# Substitutions at a nanobody interface with a Tsi6 family immunity protein

## The target surface

The nanobody covers a mixed patch of its target, a Tsi6 family immunity protein from an unclassified *Microbulbifer*: greasy helix faces broken up by charged side chains, with polar loops at one edge. Immunity proteins of this kind protect bacteria from toxins. Every gain, loss and neutral result below, like every structure, is a computed estimate rather than a measurement.

Target sequence: MNYSDVEDCADRALEAVVGLESKHGKSPVLESIKNQMIFVRDNARVGKNPVDELPDGKSFTFGILSSREFASPEELLVKEKLNRVARLLF

Starting nanobody sequence: QVQLQESGGGLVQPGGSLRLSCAASGLSFFAVSMSWYRQAPGKERELVATTGEYSGITQYADSVKGRFTISRDNAKNTVSLQMNSLKPEDTAVYYCNLFVDDGLVLRDYWGQGTQVTVSS

In silico complex, binder last:
């Protein structure tokens, strides 16, 4: 795992989700994805594998949340940034 | 514990209308999507309509487009299905479904079902 790439990719995805939030308002879906990107970024920043740092029984859900909720052209661009994070993690 | 309470089913003539409602109680997390499914005798359960939390995206089975309308009230954790121009082929048990993200654990909750019968 390239932790620098994971950190950078998660930070860019986080910025993009913040952009959706400022345009469309707060929502639990956006808040969850933001918190997941912060978790990925911050663990990668200190050289920890974000997947290994999840509590037992939990999994990242940002891929499924964005797949179900994102449909507009702008939203699909953000979904692609999230997909890039997923590709680096898995 | 999460409980789903469905209401509004019954017997109706062709061309009639019914409104199904489903209220969730005990939910301490958010519902990503709220949906209605149906199952007719001898058939597989099929998605009828679904709506999301963030986008408000609604999707309908082709067989119900233009006749059915899904809506949700996030403050009350309630999902409804307005069914107009009902046909005998709409006869089924209708199930409420909530798809939730419970602290990075995905869960489905199902109601017990409510019978809709469209018959002359």
């Amino acid at each position: 795992m390239n932790y620098s790439d994971v950190e950078d990719c998660a930070d860019r995805a986080l910025e993009a989700v913040v952009g959706l939030e400022s345009k469309h308002g707060k929502s639990p879906v956006l808040e969850s994805i933001k918190n997941q990107m912060i978790f990925v970024r911050d663990n990668a920043r200190v050289g920890k594998n974000p997947v290994d740092e999840l509590p037992d029984g939990k999994s990242f859900t940002f891929g499924i949340l964005s797949s179900r909720e994102f449909a507009s052209p702008e939203e699909l661009l953000v979904k692609e940034k999230l997909n890039r994070v997923a590709r680096l993690l898995f | 514990q999460v409980q789903l309470q469905e209401s509004g089913g019954g017997l109706v003539q062709p061309g009639g209308s019914l409104r199904l409602s489903c209220a969730a109680s005990g939910l301490s997390f958010f519902a990503v999507s709220m949906s209605w499914y149906r199952q007719a005798p001898g058939k597989e359960r099929e998605l009828v309509a679904t709506t999301g939390e963030y986008s408000g995206i609604t999707q309908y089975a082709d067989s119900v487009k233009g006749r059915f309308t899904i809506s949700r009230d996030n403050a009350k954790n309630t999902v409804s299905l307005q069914m107009n121009s009902l046909k005998p082929e709409d006869t089924a048990v209708y199930y409420c479904n909530l798809f939730v993200d419970d602290g990075l654990v995905l869960r489905d909750y199902w109601g017990q079902g409510t019978q809709v019968t469209v018959s002359s």

Numbering runs sequentially along each chain shown, not by an antibody scheme. On the target, P28, V29 and L30 form one nonpolar area, and I64 and L65 another. R68 and E69 place opposite charges side by side, with F70, A71 and E75 nearby. K58, S59 and T61 line the polar edge. In the modelled complex, the binder's CDR1 lies over P28, V29, L65 and R68, CDR2 over E69 and its surroundings, and CDR3 over K58, T61 and I64. The starting nanobody is the initial baseline. Each variant is compared with the current baseline and replaces it only if predicted to be better.

## CDR1 to CDR3, from L65 to T61

One variant combines V32L in CDR1 with E53R in CDR2. In the baseline, V32 packs against target residues L65 and E69. The E53 side chain hydrogen-bonds to S27 and to the backbone of V29, packs on P28 and V29, and lies near the like-charged E69; its own backbone also hydrogen-bonds to E69. The pair is predicted to bind much more weakly, and the baseline stands. The model settles on no reliable placement, so there are no new contacts to read, and the effects of the two substitutions cannot be separated.

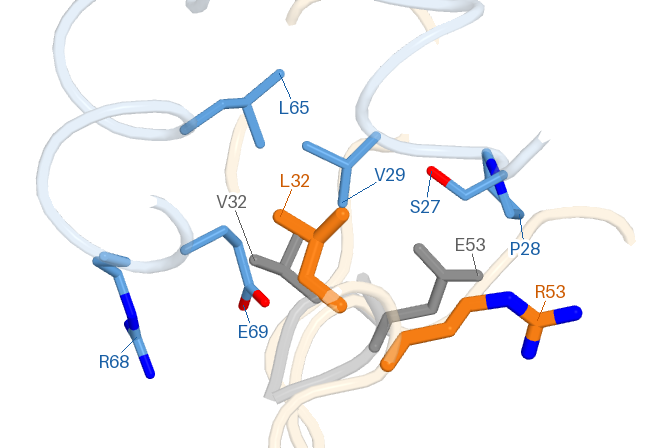
V32L and E53R in the binder, with the old side chains gray, the new ones orange and target residues S27, P28, V29, L65, R68 and E69 blue. Here and below, any dashes link polar atoms that lie close in one sampled model; some don't hold up in repeat predictions, and the text doesn't count them.

S33D changes a small CDR1 side chain that hydrogen-bonds to the target's R68. The substitution is predicted to be strongly deleterious, so the baseline is kept. No dependable pose emerges. D33 has the opposite charge to R68, but it shares its negative charge with neighbouring E69, which may offset any attraction.

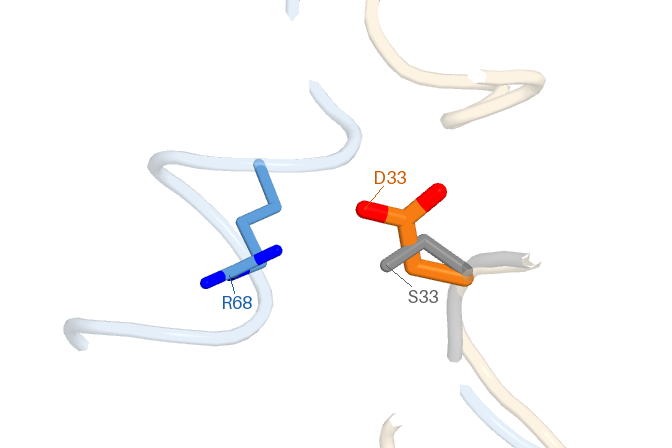
S33D laid onto the earlier design's pose, with target residue R68.

In CDR3, D101 both hydrogen-bonds to and packs against the target's T61. The substitution here is D101F, and it is predicted to impair binding severely, leaving the baseline unchanged. The modelled complex is too uncertain to supply contacts. A likely factor is that phenylalanine's nonpolar side chain cannot replace the hydrogen bond to T61.

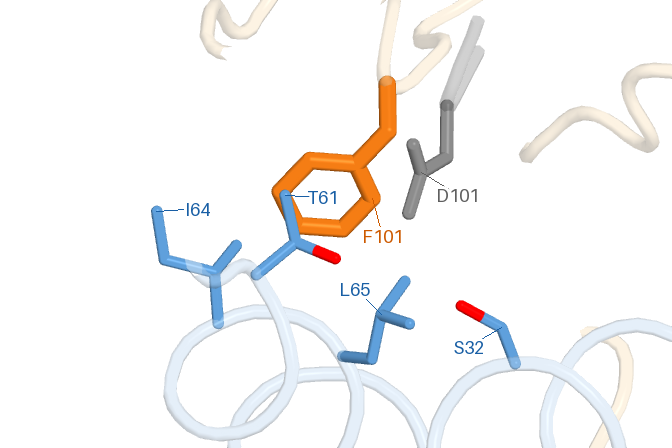
D101F laid onto the earlier design's pose, with target residues S32, T61, I64 and L65.

## CDR2 over E69, with its CDR1 neighbours

The next variant joins G52N to E53R. G52 makes only marginal contact with the target's E69, whereas E53 has the S27, P28, V29 and E69 contacts described above. Together the substitutions are predicted to bind far more weakly, and the baseline does not move. Without a trustworthy pose, the contacts offer no explanation and neither change can be singled out.

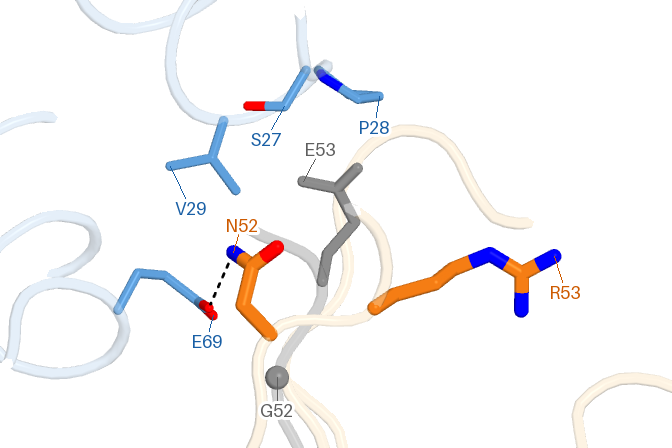
G52N and E53R, with target residues S27, P28, V29 and E69.

E53R is also paired with Y54F. Y54 packs across target residues H24, V29, L30, E69, F70 and E75, hydrogen-bonds to E75, and uses its backbone to hydrogen-bond to E69. This variant is predicted to be strongly deleterious, and the baseline holds. Here the interface can be read: R53 keeps only its backbone hydrogen bond to E69, while F54 retains the packing and backbone bond but loses the bond to E75. S55 also loses its backbone bond to E69. The thinner polar network is consistent with the result, but does not show how much each substitution contributes.

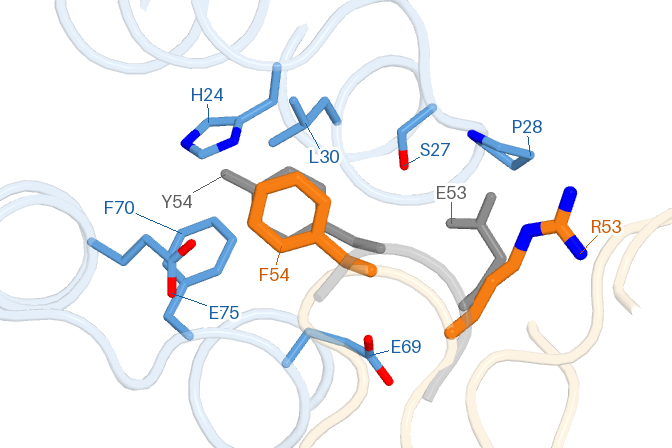
E53R and Y54F, with target residues H24, S27, P28, L30, E69, F70 and E75.

F29G and V32L come together in CDR1. F29 has no steady contact with the target, while V32 packs on L65 and E69. The variant is predicted to bind more tightly and becomes the baseline, carrying G29 and L32 forward. G29 still makes no steady contact; L32 packs on L65 and R68. Elsewhere, the S55 side chain gains a hydrogen bond to E69, while E53 loses its bond to the V29 backbone and no longer sits close to E69's like charge. Leucine's larger nonpolar side chain may suit L65, but the gain belongs to the pair.

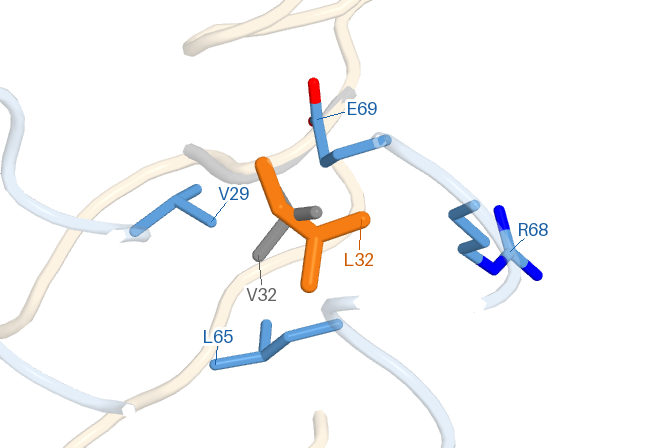
V32L, with target residues V29, L65, R68 and E69.

S33M and Y54V are then combined. S33 now only grazes the target's R68, while Y54 keeps its broad packing and its hydrogen bonds to E69 and E75. The prediction is much weaker binding, so the baseline remains in place. No credible pose is available for comparison. Valine is smaller than tyrosine and lacks both the aromatic ring and the hydroxyl, a plausible cost at position 54, although S33M may contribute too.

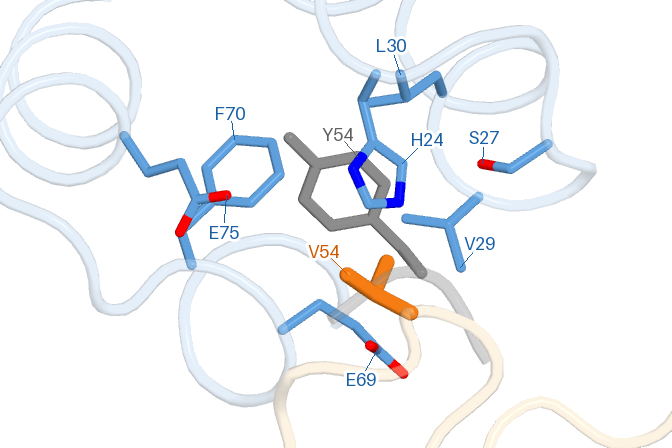
Y54V laid onto the earlier design's pose, with target residues H24, S27, V29, L30, E69, F70 and E75.

## The F30 contact and the CDR3 edge

F30G is a single substitution in CDR1, where F30 packs on the target's P28, V29, S32 and L65. Binding is predicted to be severely impaired, and the baseline stays. The model finds no reliable arrangement of the complex. Because glycine has no side chain, the likely reason is the loss of this nonpolar aromatic contact.

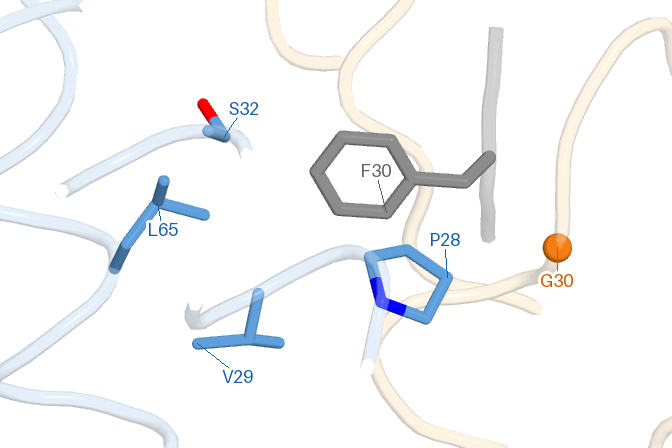
F30G, with target residues P28, V29, S32 and L65.

L104I and L106K both alter CDR3. L104 packs on the target's Q36, K58 and T61 and forms a backbone-to-backbone hydrogen bond with S59; L106 packs on T61 and I64. The combination is predicted to be strongly deleterious, and the baseline is retained. Its pose is not trustworthy. Placing a charged lysine where leucine meets nonpolar I64 is a plausible problem, though the effect of L104I is not isolated.

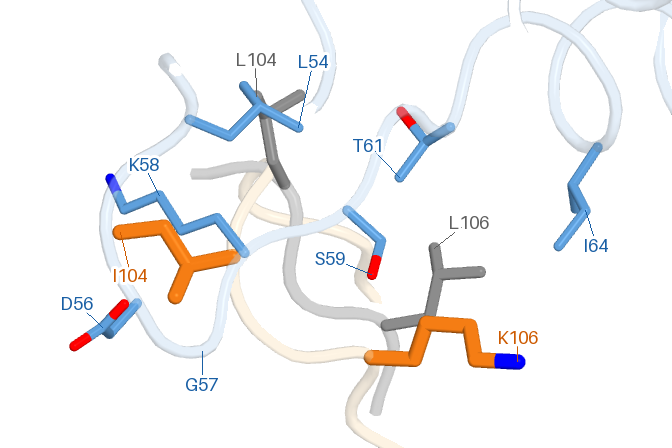
L104I and L106K laid onto the earlier design's pose, with target residues L54, D56, G57, K58, S59, T61 and I64.

Another pairing, Y54P with G103K, links CDR2 and CDR3. Y54 has the contacts already described, and the backbone of G103 hydrogen-bonds to the target's K58. This variant is predicted to bind much more weakly, so the baseline is not replaced. Again no firm pose results. Proline removes the aromatic ring, and K103 brings a positive charge towards K58; either could hurt, and the pair does not show which matters more.

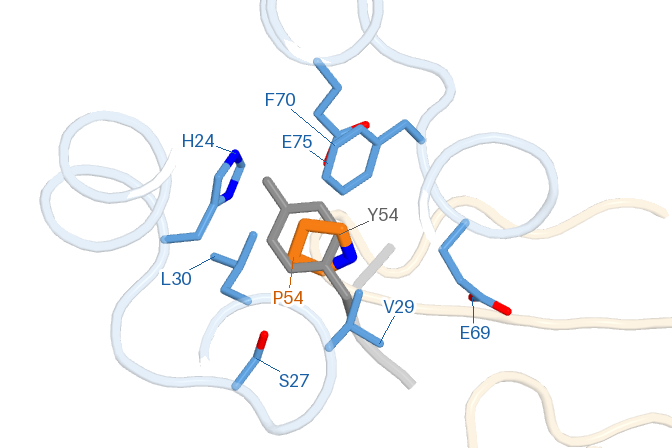
Y54P, with target residues H24, S27, V29, L30, E69, F70 and E75.

G103D tests position 103 alone, replacing the glycine whose backbone hydrogen-bonds to K58. It is predicted to improve binding and becomes the new baseline, with D103 carried forward. D103 forms a salt bridge with K58, while L104 loses its packing on T61. Attraction between opposite charges is a reasonable explanation for the gain.

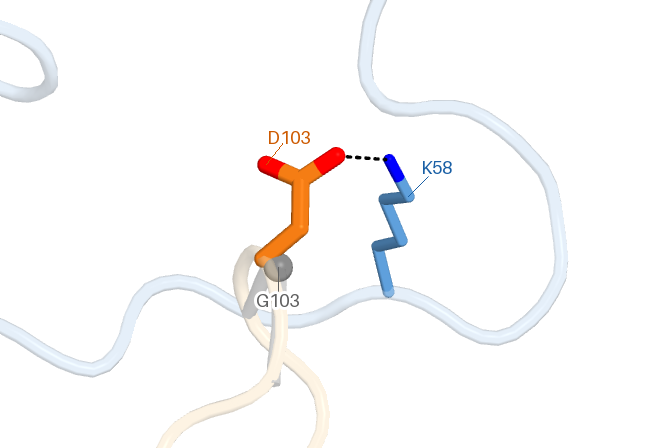
G103D, with target residue K58.

D103N then removes the negative charge that pairs with K58 but leaves a polar side chain of similar size. The substitution is predicted to be neutral, and the baseline keeps D103. N103 makes only slight contact with K58. The salt bridge therefore does not appear essential, and the contacts do not explain why its loss costs so little.

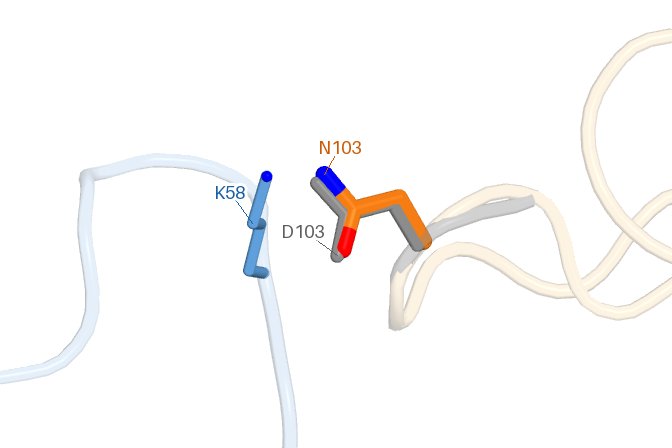
D103N, with target residue K58.

## CDR2 and CDR1 around E69 and L65

Y54F now appears alone. In this baseline, Y54 packs on the target's H24, S27, V29, L30, E69, F70 and E75, with a backbone hydrogen bond to E69 and another bond to E75. The variant is predicted to make no real difference, and the baseline retains tyrosine. F54 keeps most of the packing and the backbone bond, but the bond to E75 disappears, as does the S55 side-chain bond to E69. The retained aromatic ring probably accounts for much of the tolerance.

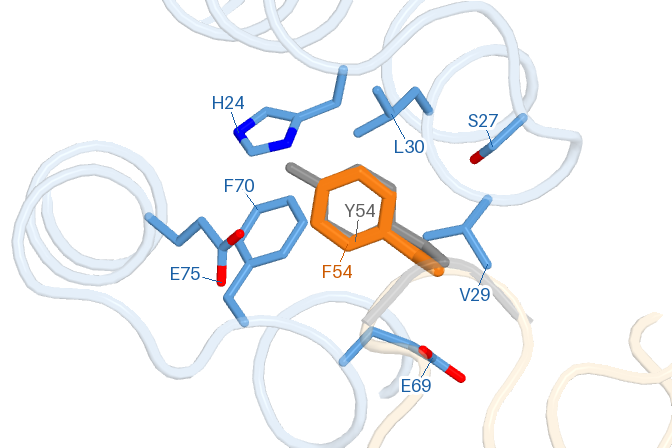
Y54F, with target residues H24, S27, V29, L30, E69, F70 and E75.

G52N and E53R are next made together in the current baseline. G52 barely reaches E69, while E53 bonds to S27 and to the V29 backbone, packs on P28 and V29, and makes a backbone hydrogen bond to E69. The pair is predicted to bind more tightly, so N52 and R53 enter the baseline. The N52 side chain hydrogen-bonds to the backbone of R68 and packs on E69; R53 packs on P28 and keeps the backbone bond to E69. N52's new polar contact may help. The same pair is predicted to be strongly deleterious in the starting nanobody, which differs at positions 29, 32 and 103, and the contacts do not show why the setting matters.

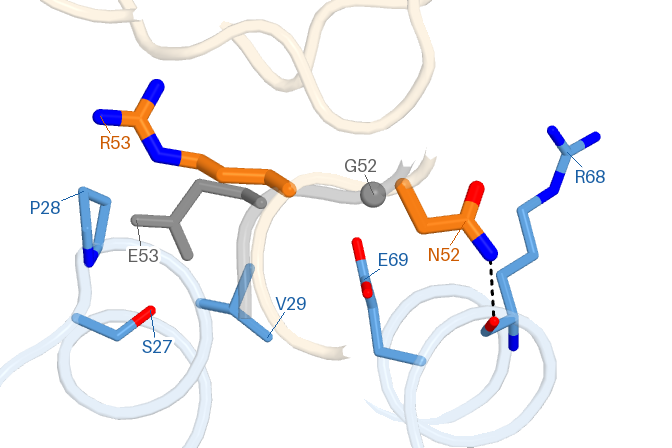
G52N and E53R, with target residues P28, S27, V29, R68 and E69.

R53K keeps a positive charge at a position that packs on P28 and hydrogen-bonds to E69 through its backbone. Even so, the variant is predicted to bind much more weakly, and the baseline keeps arginine. K53 barely meets E69, and Y54 loses its packing on E75, although S33 gains a hydrogen bond to R68. Positive charge alone therefore seems insufficient here; the lost contacts are the likelier reason.

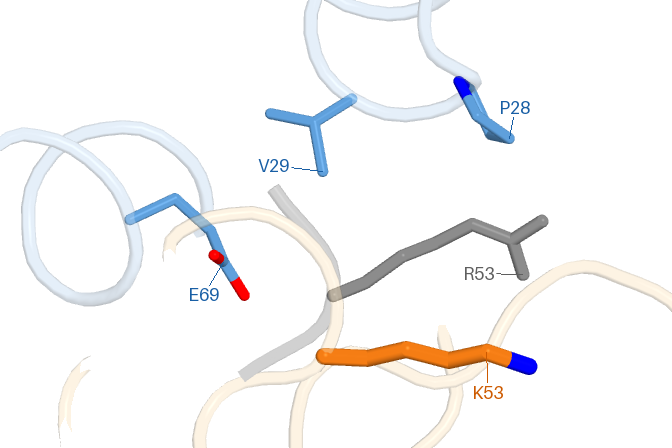
R53K, with target residues P28, V29 and E69.

L32Q is combined with L106H. L32 packs on the target's L65 and R68, and L106 on T61 and I64. The prediction is a large loss of binding, and the baseline is unaffected. Q32 still packs on L65 but not on R68, while H106 keeps both of leucine's contacts. Polar side chains may suit these nonpolar contacts poorly, though the two effects remain entangled.

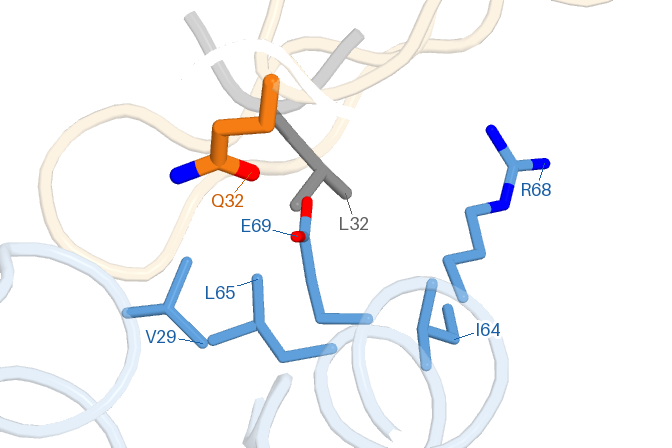
L32Q, with target residues V29, I64, L65, R68 and E69.

F30D and N52S change the P28–L65 contact and the polar contact beside it. F30 packs on P28, V29, S32 and L65; N52 hydrogen-bonds to the R68 backbone and packs on E69. Together they are predicted to be strongly deleterious, leaving the baseline as it was. No reliable pose is found. A charged aspartate is a poor match for the nonpolar surface under F30, a likely contributor, while the share due to N52S is unknown.

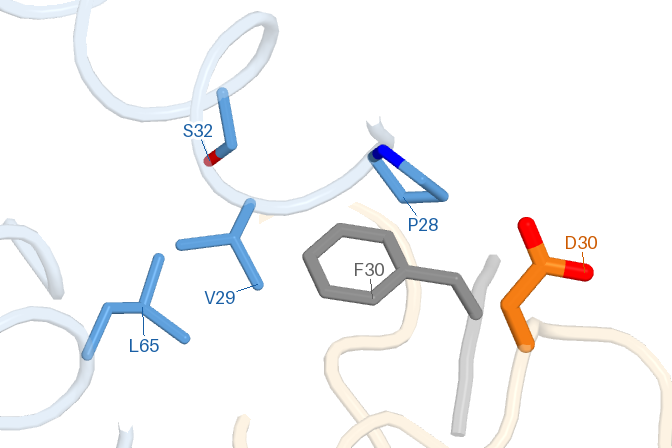
F30D, with target residues P28, V29, S32 and L65.

L32E is paired with R53M. L32 packs on L65 and R68, and R53 on P28, with its backbone bond to E69. This variant is predicted to bind more weakly, and the baseline is kept. The binder adopts a different pose, in which E32 only brushes the target's N35 and M53 has no steady contact. Exchanging nonpolar leucine for charged glutamate plausibly disfavours the original placement, but R53M could also contribute.

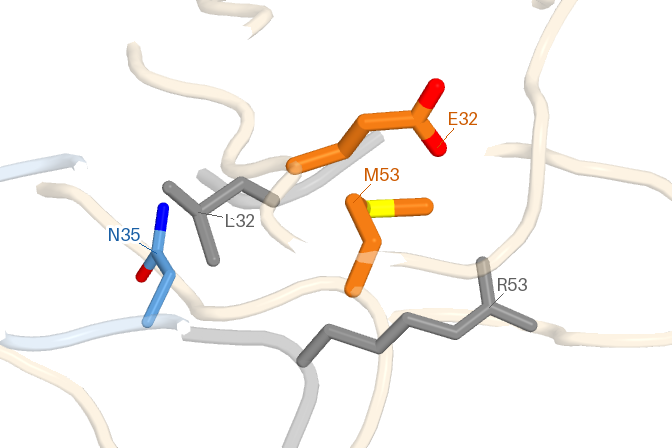
L32E and R53M, with the old binder laid onto the new pose and target residue N35.

## The resulting interface

The best design overall is the baseline carrying F29G, V32L, G52N, E53R and G103D. It is predicted to bind far more tightly than the starting nanobody, and its modelled interface is confident.

Final nanobody sequence: QVQLQESGGGLVQPGGSLRLSCAASGLSGFALSMSWYRQAPGKERELVATTNRYSGITQYADSVKGRFTISRDNAKNTVSLQMNSLKPEDTAVYYCNLFVDDDLVLRDYWGQGTQVTVSS

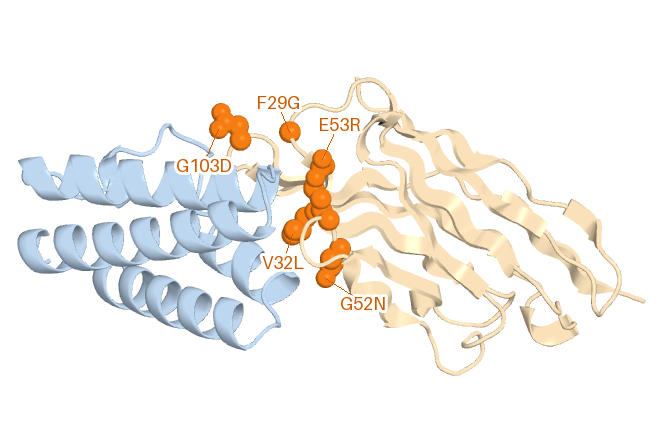
The whole final complex, with the target pale blue, the binder pale orange and the side chains that differ from the start shown as orange spheres.

## What this target wants from a binder

The predictions favor a nonpolar CDR1 contact over P28, V29 and L65. F30 is the clearest case: glycine alone is strongly disfavored, and aspartate fares badly in a pair. Leucine at position 32 belongs to the best design, while the glutamine and glutamate variants, each tested with another change, are worse. At position 33, the small serine is favored over aspartate; methionine is tested only in combination.

Around E69, position 54 favors an aromatic side chain. Tyrosine and phenylalanine are about equal once the CDR1 and position 103 changes are present, whereas valine and proline appear only in unfavorable pairs. N52 and R53 are favored together, but only in that later setting. There, lysine is a poor substitute for R53, so positive charge is not enough.

Along the polar edge, D101 is favored over phenylalanine beside T61. Position 103 accepts aspartate or asparagine facing K58; lysine is best avoided, with the caution that it was tested only alongside Y54P. Leucines at 104 and 106 remain the safer choice, since their replacements appear only in combinations that lose binding. F99 and V105 also touch the target, but no variant tests them.

More broadly, the predictions favor keeping nonpolar side chains over the greasy patches, matching polar or charged groups to the edge, and rechecking a substitution when its surroundings change.